# Nanobody variants against an archaeal CopG domain protein

The target was the ribbon-helix-helix protein CopG domain-containing protein from Archaea.

Target sequence: MRTLKSSGSRFPDMTTAVNLSLDQSLIESIDAALSALGTSTRDSILTNLRKKYSMSLQDIPQRMDEFLQALNRLLGYGARVIEKLVIARLVETHEISLSEARGRSLAEVVYLANMNRTTDDRQLVNSS

Starting nanobody, numbered sequentially along the chain: QVQLQESGGGLVQPGGSLRLSCAASGFTFSSDVMSWVRQAPGEGREWVSDILGSGSLTDYADSVKGRFTIARDNVKNTLYLLMDSLKSDDTAVYYCAKELFLFGRRYRLRIASWGQGTQVTVSS

Predicted complex (target, then binder):
Amino acid sequence: MRTLKSSGSRFPDMTTAVNLSLDQSLIESIDAALSALGTSTRDSILTNLRKKYSMSLQDIPQRMDEFLQALNRLLGYGARVIEKLVIARLVETHEISLSEARGRSLAEVVYLANMNRTTDDRQLVNSS
Amino acid sequence: QVQLQESGGGLVQPGGSLRLSCAASGFTFSSDVMSWVRQAPGEGREWVSDILGSGSLTDYADSVKGRFTIARDNVKNTLYLLMDSLKSDDTAVYYCAKELFLFGRRYRLRIASWGQGTQVTVSS
């Protein structure tokens, strides 16, 4: 894995190797979780994300709130199964610790991961 | 569409307290990470605190830890900042903001929407 370190890291579509590794790890964990339901189910979910929410797998790290809402709307209680599988993968790949994951929703895990990886500057950019 | 309206600012003496409120509409408030951001005269905007959509987890800038408390009421779609032990350095316009909920904080904090702000002035 290539690692590039840069102060003042840009927003999620930017170039630091640490950021790319985290994006890739999350994307791979989500893909693996969806695939655990079977390829047909994975493809159906991804198609619905694309058609109904204009969201590809690559978009998810930068649109987590929309992804979690979409997953709930598409799957209801089944969304919880996907969330738990994603969390388990993130623990397996050491992206989060077991103590961070215990008893928590995916939204909480992502929030905690964000806290633990905050860089020197929290500079604000209005995206609108 | 997204509307954020801050209130509760004012003039207060050092050591005093204020409670800021932010009324939110036009989006699913309970799903979003919300933050308070401030801007002192002649300076850039500074992140103060944020809170997860459920309210279960919060974070604070070191400069305000132990003095400020962020809270939300997802029934009333209202964000709060309880400010205690105010200092002159806390003088700023305080903005309510809707964050982009991102993984891995490998990026600068990104704000999707802003309120108009409320002035807090701490002076003797």
């Amino acid at each position: 894995m290539r690692t590039l370190k840069s102060s003042g890291s840009r927003f999620p579509d930017m170039t630091t190797a640490v950021n790319l590794s985290l994006d890739q790890s999350l994307i791979e964990s989500i893909d693996a979780a969806l695939s655990a339901l079977g390829t047909s189910t994975r493809d159906s979910i991804l198609t619905n994300l694309r058609k109904k929410y204009s969201m590809s797998l690559q978009d998810i790290p930068q649109r987590m709130d929309e992804f979690l809402q979409a997953l709930n709307r598409l799957l209801g209680y089944g969304a919880r199964v996907i969330e738990k599988l994603v969390i388990a993968r993130l623990v397996e790949t050491h992206e989060i610790s077991l103590s961070e994951a215990r008893g928590r929703s995916l939204a909480e895990v992502v929030y905690l991961a964000n806290m633990n990886r905050t860089t020197d500057d929290r500079q604000l950019v209005n995206s609108s | 569409q997204v509307q954020l309206q801050e209130s509760g600012g004012g003039l207060v003496q050092p050591g005093g307290s204020l409670r800021l409120s932010c009324a939110a509409s036009g989006f699913t408030f309970s799903s979003d990470v919300m933050s308070w951001v401030r801007q002192a005269p002649g300076e850039g905007r500074e992140w103060v605190s944020d809170i997860l959509g459920s309210g279960s987890l919060t974070d604070y800038a070191d400069s305000v830890k132990g003095r400020f408390t962020i809270a939300r009421d997802n029934v009333k779609n209202t964000l709060y900042l309880l400010m205690d032990s105010l200092k002159s350095d806390d003088t700023a316009v305080y903005y309510c903001a809707k964050e982009l909920f991102l993984f891995g904080r490998r990026y600068r904090l990104r704000i999707a929407s802003w309120g108009q702000g409320t002035q807090v002035t701490v002076s003797s």

All structures and binding outcomes here were computed, not measured.

## 1. L100E + F101I

According to the structural model, L100E + F101I greatly decreased binding, and the mutant could not be placed reliably. In the binder's CDR3, Leu100 had no steady contact, but Phe101 lay against target Met64, Asp65, Ala107, Val110 and Tyr111. Isoleucine may have filled that site poorly, though the new charge next door could also have mattered.

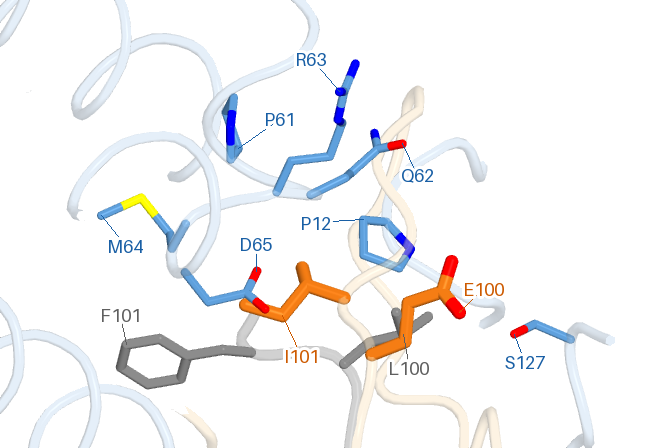
L100E + F101I overlaid on the earlier pose, with old side chains gray, new ones orange and target residues, including Met64 and Asp65, blue. Throughout, dashed lines are the polar contacts of just the one model drawn; the text counts only contacts that most of the models share.

## 2. L102I + R108F

L102I + R108F appeared highly detrimental to predicted binding, leaving no dependable pose. Binder Leu102 had touched target Gln62, and binder Arg108 had hydrogen-bonded to target Gln123. A phenylalanine side chain cannot make that bond, and isoleucine's branching near the backbone may have strained the loop.

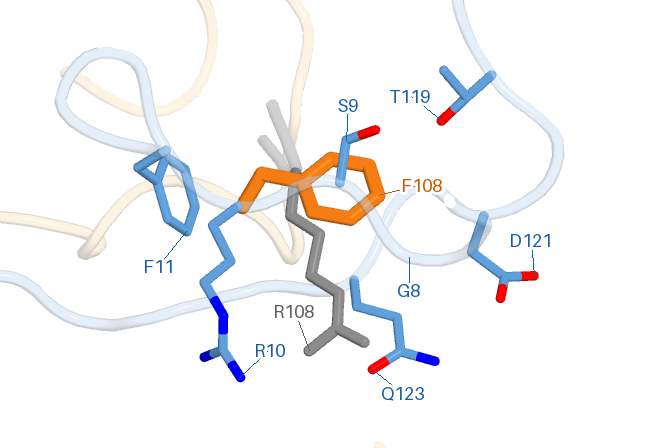
R108F overlaid on the earlier pose, near target Asp121 and Gln123.

## 3. S31L + F103H

Taken as a pair, S31L + F103H appeared to strongly disfavor modelled binding. Binder Ser31 had rested on target Gln69, and binder Phe103 on target Leu26 and Val110. Polar histidine probably suited that hydrophobic patch less well, but the new complex was too uncertain to show it.

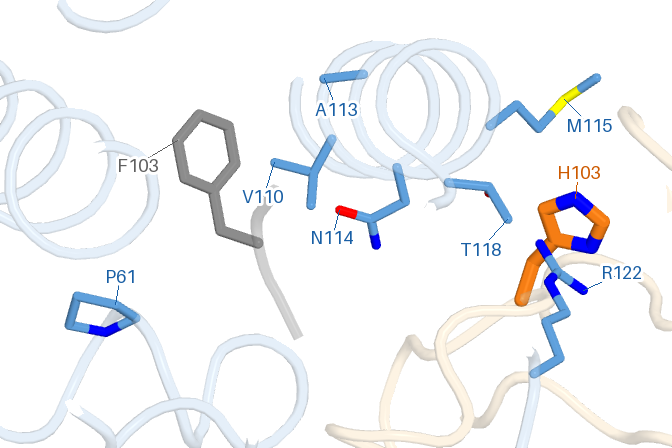
F103H overlaid on the earlier pose, near target Pro61 and Val110.

## 4. L52H + R105H

With L52H + R105H in place, the binder was predicted to fall far short of the current lead, and its position was unresolved. Leu52 in CDR2 had nestled against target Ala107, Glu108 and Tyr111, whereas binder Arg105 only grazed the target. Losing the nonpolar leucine was plausibly the greater cost.

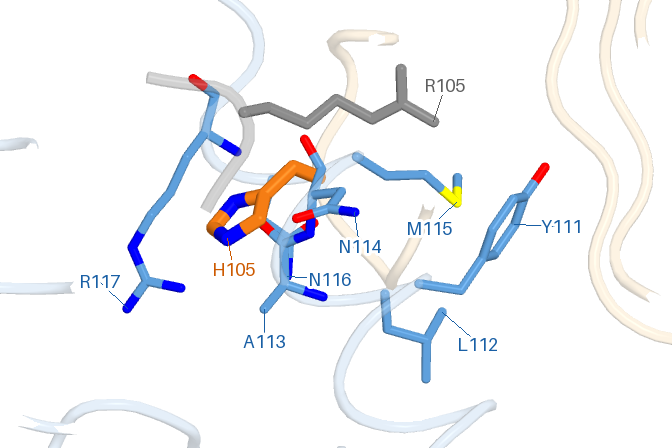
R105H overlaid on the earlier pose, near target Asn114 and Arg117.

## 5. F101I + F103L

In the model, F101I + F103L sharply decreased binding and gave no trustworthy complex. The two binder rings had covered a surface including target Leu26, Met64, Val110 and Tyr111. Both swaps kept hydrophobic character, suggesting that size or aromatic shape mattered at one or both positions.

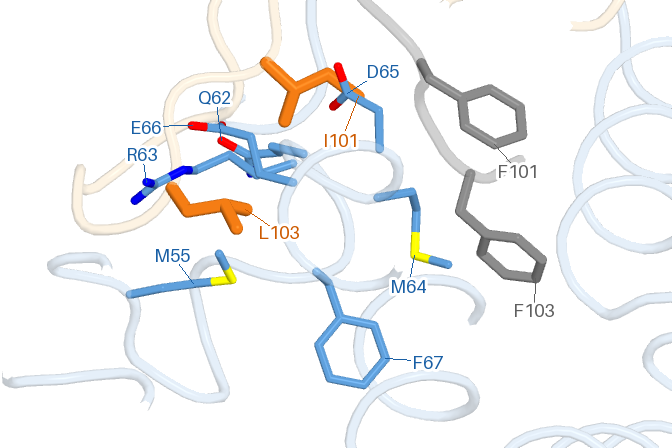
F101I + F103L overlaid on the earlier pose, near target Met64 and Asp65.

## 6. D50W + R105L

D50W + R105L looked very damaging to predicted binding, with no credible placement. Binder Asp50 had hydrogen-bonded to target Tyr111 and formed a salt bridge with target Arg122. Bulky, neutral tryptophan cannot reproduce that charge pairing, which probably mattered more than the faint contacts of binder Arg105.

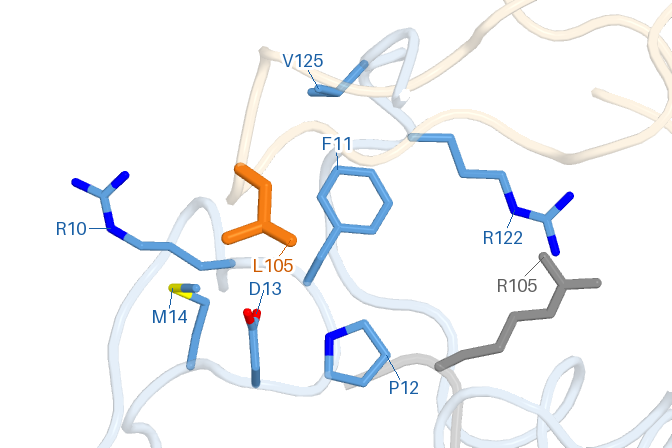
R105L overlaid on the earlier pose, near target Met14, Arg122 and Val125.

## 7. D32S + D50G

Together, D32S + D50G appeared to weigh heavily against modelled binding, and the pose became uncertain. Replacing binder Asp32 removed a negative charge near target Asp65, ordinarily a relief. Glycine at binder position 50, however, left no side chain for target Tyr111 and Arg122, which may have outweighed any benefit.

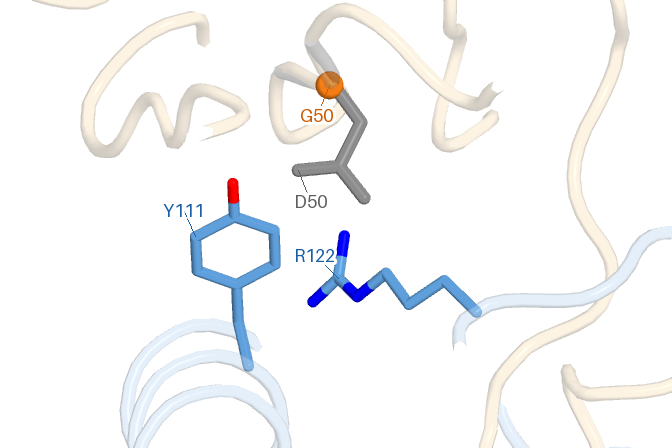
D50G overlaid on the earlier pose, near target Tyr111 and Arg122.

## 8. F103L + Y107G

Carrying F103L + Y107G, the binder was predicted to badly underperform the current lead, still the starting design. Binder Phe103 had met target Leu26 and Val110, while binder Tyr107 had touched target Met14 and hydrogen-bonded to Asp23. Both rings went at once and no reliable geometry emerged, so neither loss could be singled out.

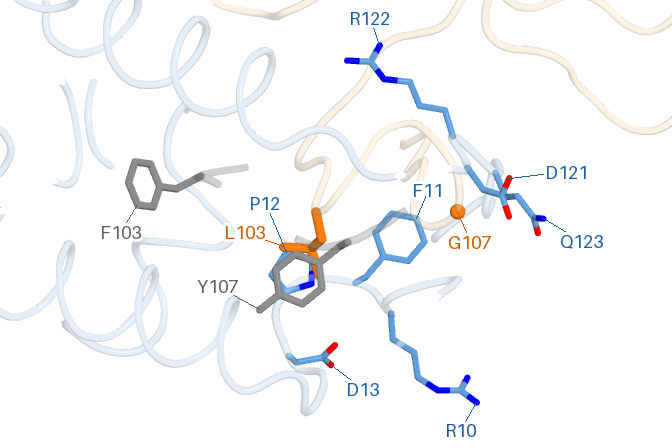
F103L + Y107G overlaid on the earlier pose, near target Phe11, Asp121 and Arg122.

## 9. L102S + Y107T

According to the model, L102S + Y107T increased binding, and this mutant became the current lead. Binder Ser102 kept the backbone hydrogen bond to target Asn114 but lost leucine's contact with Gln62. Binder Thr107 gave up target Met14 and Asp23 and only brushed Asp121.

The pose also shifted: binder Thr28 gained a hydrogen bond to target Gln69, and binder Phe103 reached target Met64. The smaller side chains may have let the nanobody seat better.

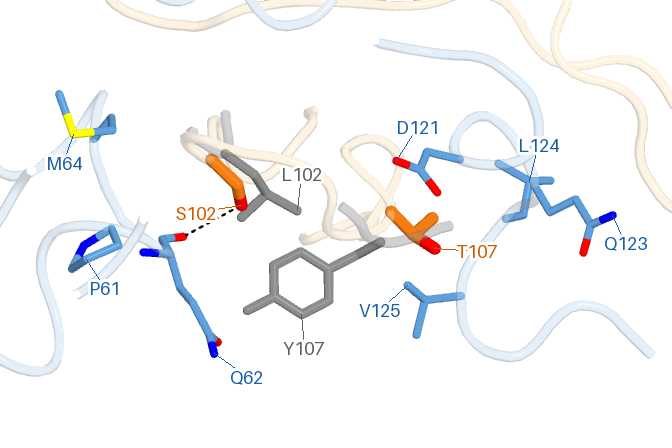
L102S + Y107T near target Gln62, Met64 and Asp121.

## 10. D50S + G104S

D50S + G104S appeared severely detrimental to computed binding, with no convincing pose. Serine may have been too short to preserve binder Asp50's hydrogen bonding to target Tyr111. Binder Gly104 had lightly touched target Leu22 and Asn114, and a side chain there could have crowded or stiffened the loop.

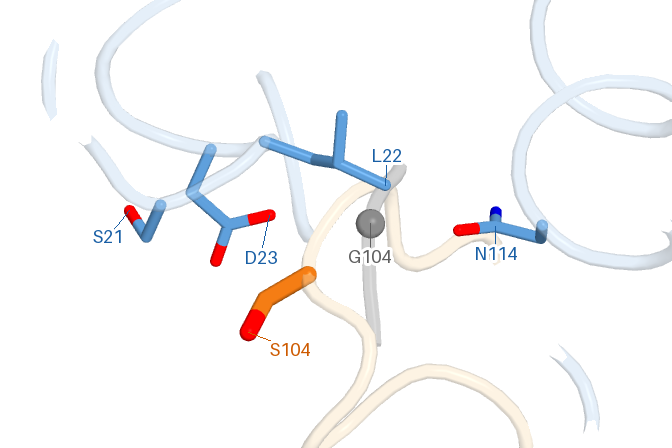
G104S near target Leu22, Asp23 and Asn114.

## 11. F101I + T107G

In combination, F101I + T107G was predicted to strongly disfavor binding, and the arrangement of the partners was unclear. Binder Thr107 had little contact to lose, whereas binder Phe101 had spanned target Met64, Val110 and Tyr111. F101I had now fared poorly alongside three different swaps, pointing toward the missing ring.

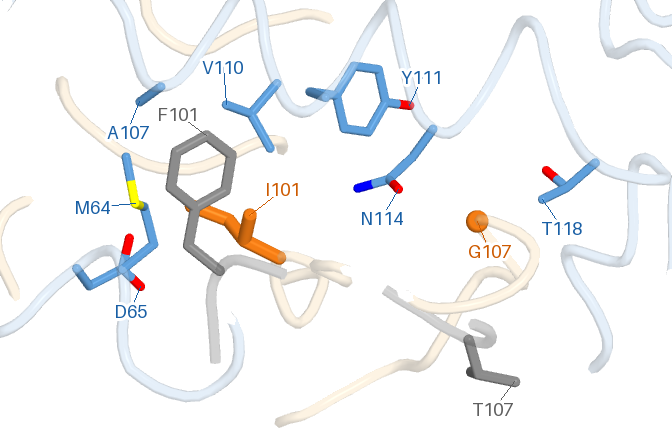
F101I + T107G near target Met64, Val110 and Tyr111.

## 12. D50S + F103T

With D50S + F103T, the binder trailed the current lead by a wide predicted margin and could not be positioned with confidence. Binder Asp50 had engaged target Tyr111, and binder Phe103 had covered target Leu22, Leu26, Met64 and Val110. Small, polar threonine seemed ill suited to that patch, although either swap could have been responsible.

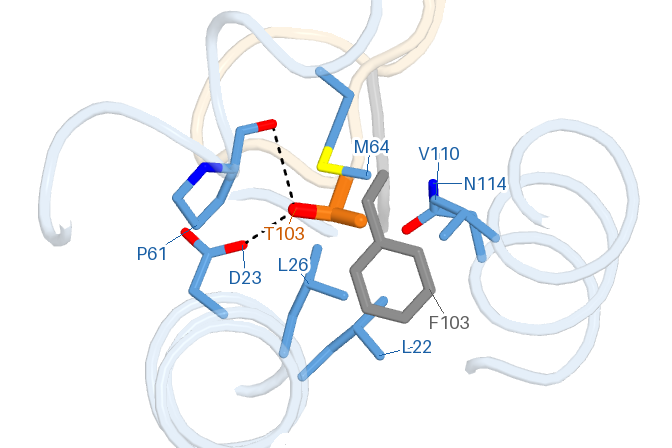
F103T near target Leu22, Leu26, Met64 and Val110.

## 13. D59S + S102G

The model indicated that D59S + S102G decreased binding, so the current lead stayed. Binder Ser59 still touched target Met115 and added a hydrogen bond to Tyr111, but lost aspartate's salt bridge with Arg122. Binder Gly102 kept the backbone bond to target Asn114, while binder Phe103 traded target Met64 for Ala113. The lost charge pair or a looser loop could explain the decline.

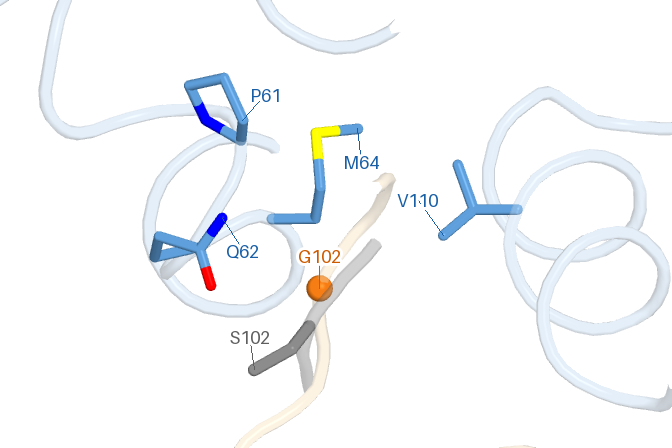
S102G near target Pro61, Gln62 and Met64.

## 14. D32S + T107G

D32S + T107G appeared beneficial to predicted binding, and both swaps were carried forward. Binder Ser32 made no steady contact, but presumably relieved the repulsion between the old aspartate and target Asp65. Binder Gly107 skimmed target Asp121, as threonine had, plus Thr15 and Asn19, which explained little. Both swaps had featured in losing mutants, adding suspicion to their partners there, D50G and F101I.

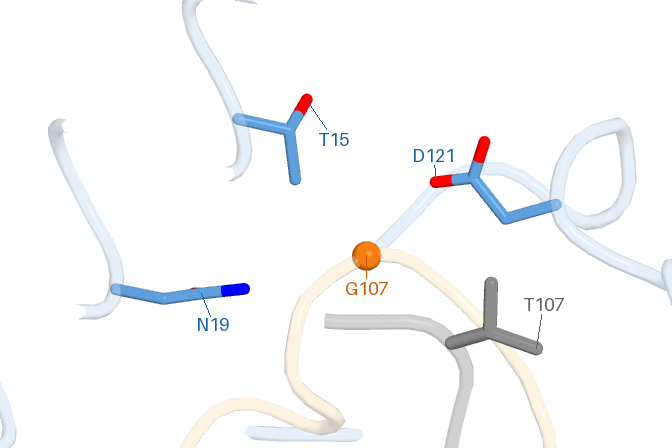
T107G near target Thr15, Asn19 and Asp121, with the old binder overlaid on the new pose.

## 15. S31F + L109V

Taken together, S31F + L109V appeared to favor modelled binding, and the mutant became the current lead. Where binder Ser31 had only grazed target Asp65 and Gln69, Phe31 lay along the helical target residues Leu68, Gln69 and Asn72.

Binder Val109 retained leucine's contact with target Leu124, added Arg122, and formed backbone-to-backbone hydrogen bonds with Gln123 and Val125. Valine's preference for extended strands may have encouraged this pairing. Elsewhere, binder Trp47 reached target Leu124, and binder Asp62 gained a backbone hydrogen bond to target Asp121 despite their like charges. Either swap, or both, could have driven the gain.

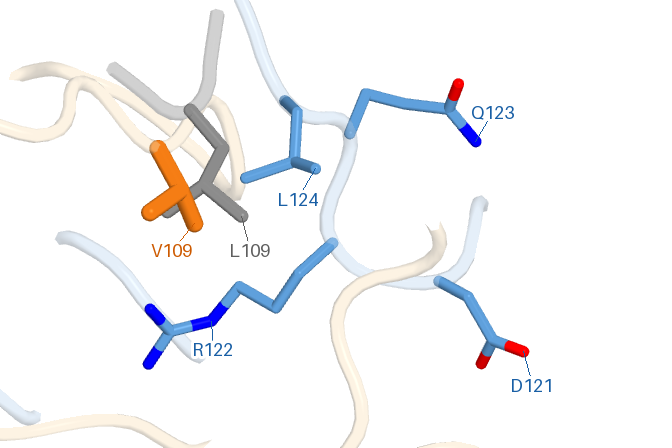
L109V near target Arg122, Gln123 and Leu124.

## 16. D50F + G107N

With D50F + G107N in place, the binder greatly underperformed the current lead in the predictions, with no well-defined pose. Phenylalanine could not supply binder Asp50's polar links to target Tyr111 and Arg122. Binder Gly107 had by now paired its backbone with those of target Asn114 and Gln123, a close fit that asparagine may have disturbed.

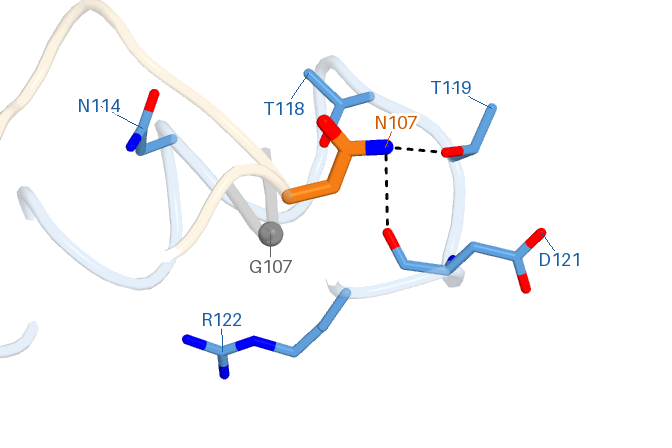
G107N near target Asn114, Thr118 and Asp121.

## The best design and what the predictions favored

Mutant 15 ranked best, with far better predicted binding than the start and a confidently modelled interface. It differed from the start by S31F + D32S + L102S + Y107G + L109V.

Final sequence: QVQLQESGGGLVQPGGSLRLSCAASGFTFSFSVMSWVRQAPGEGREWVSDILGSGSLTDYADSVKGRFTIARDNVKNTLYLLMDSLKSDDTAVYYCAKELFSFGRRGRVRIASWGQGTQVTVSS

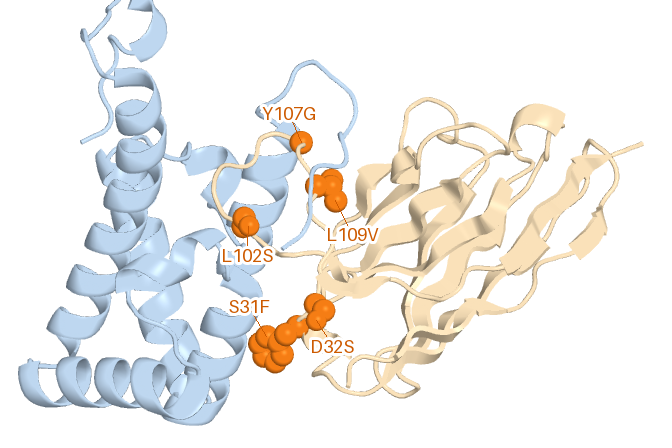
The whole final complex, with the target pale blue, the binder pale orange and side chains that differ from the start as orange spheres.

Because swaps always came in pairs, preferences at single positions remained inferences. The predictions favored aromatic rings at binder positions 101 and 103, over the hydrophobic surface around target Met64 and Val110. They also favored aspartates at binder positions 50 and 59, facing target Tyr111 and Arg122, with the binder's nonpolar Leu52 alongside.

Around this core, the best-ranked binder had a large hydrophobic side chain at 31, neutral serine at 32, small residues at 102 and 107, and valine at 109 pairing with the target's Gln123–Val125 backbone. The predictions argued against shrinking the phenylalanines at 101 and 103, replacing Asp50 with a small or bulky neutral residue, or keeping a negative charge at 32 beside target Asp65.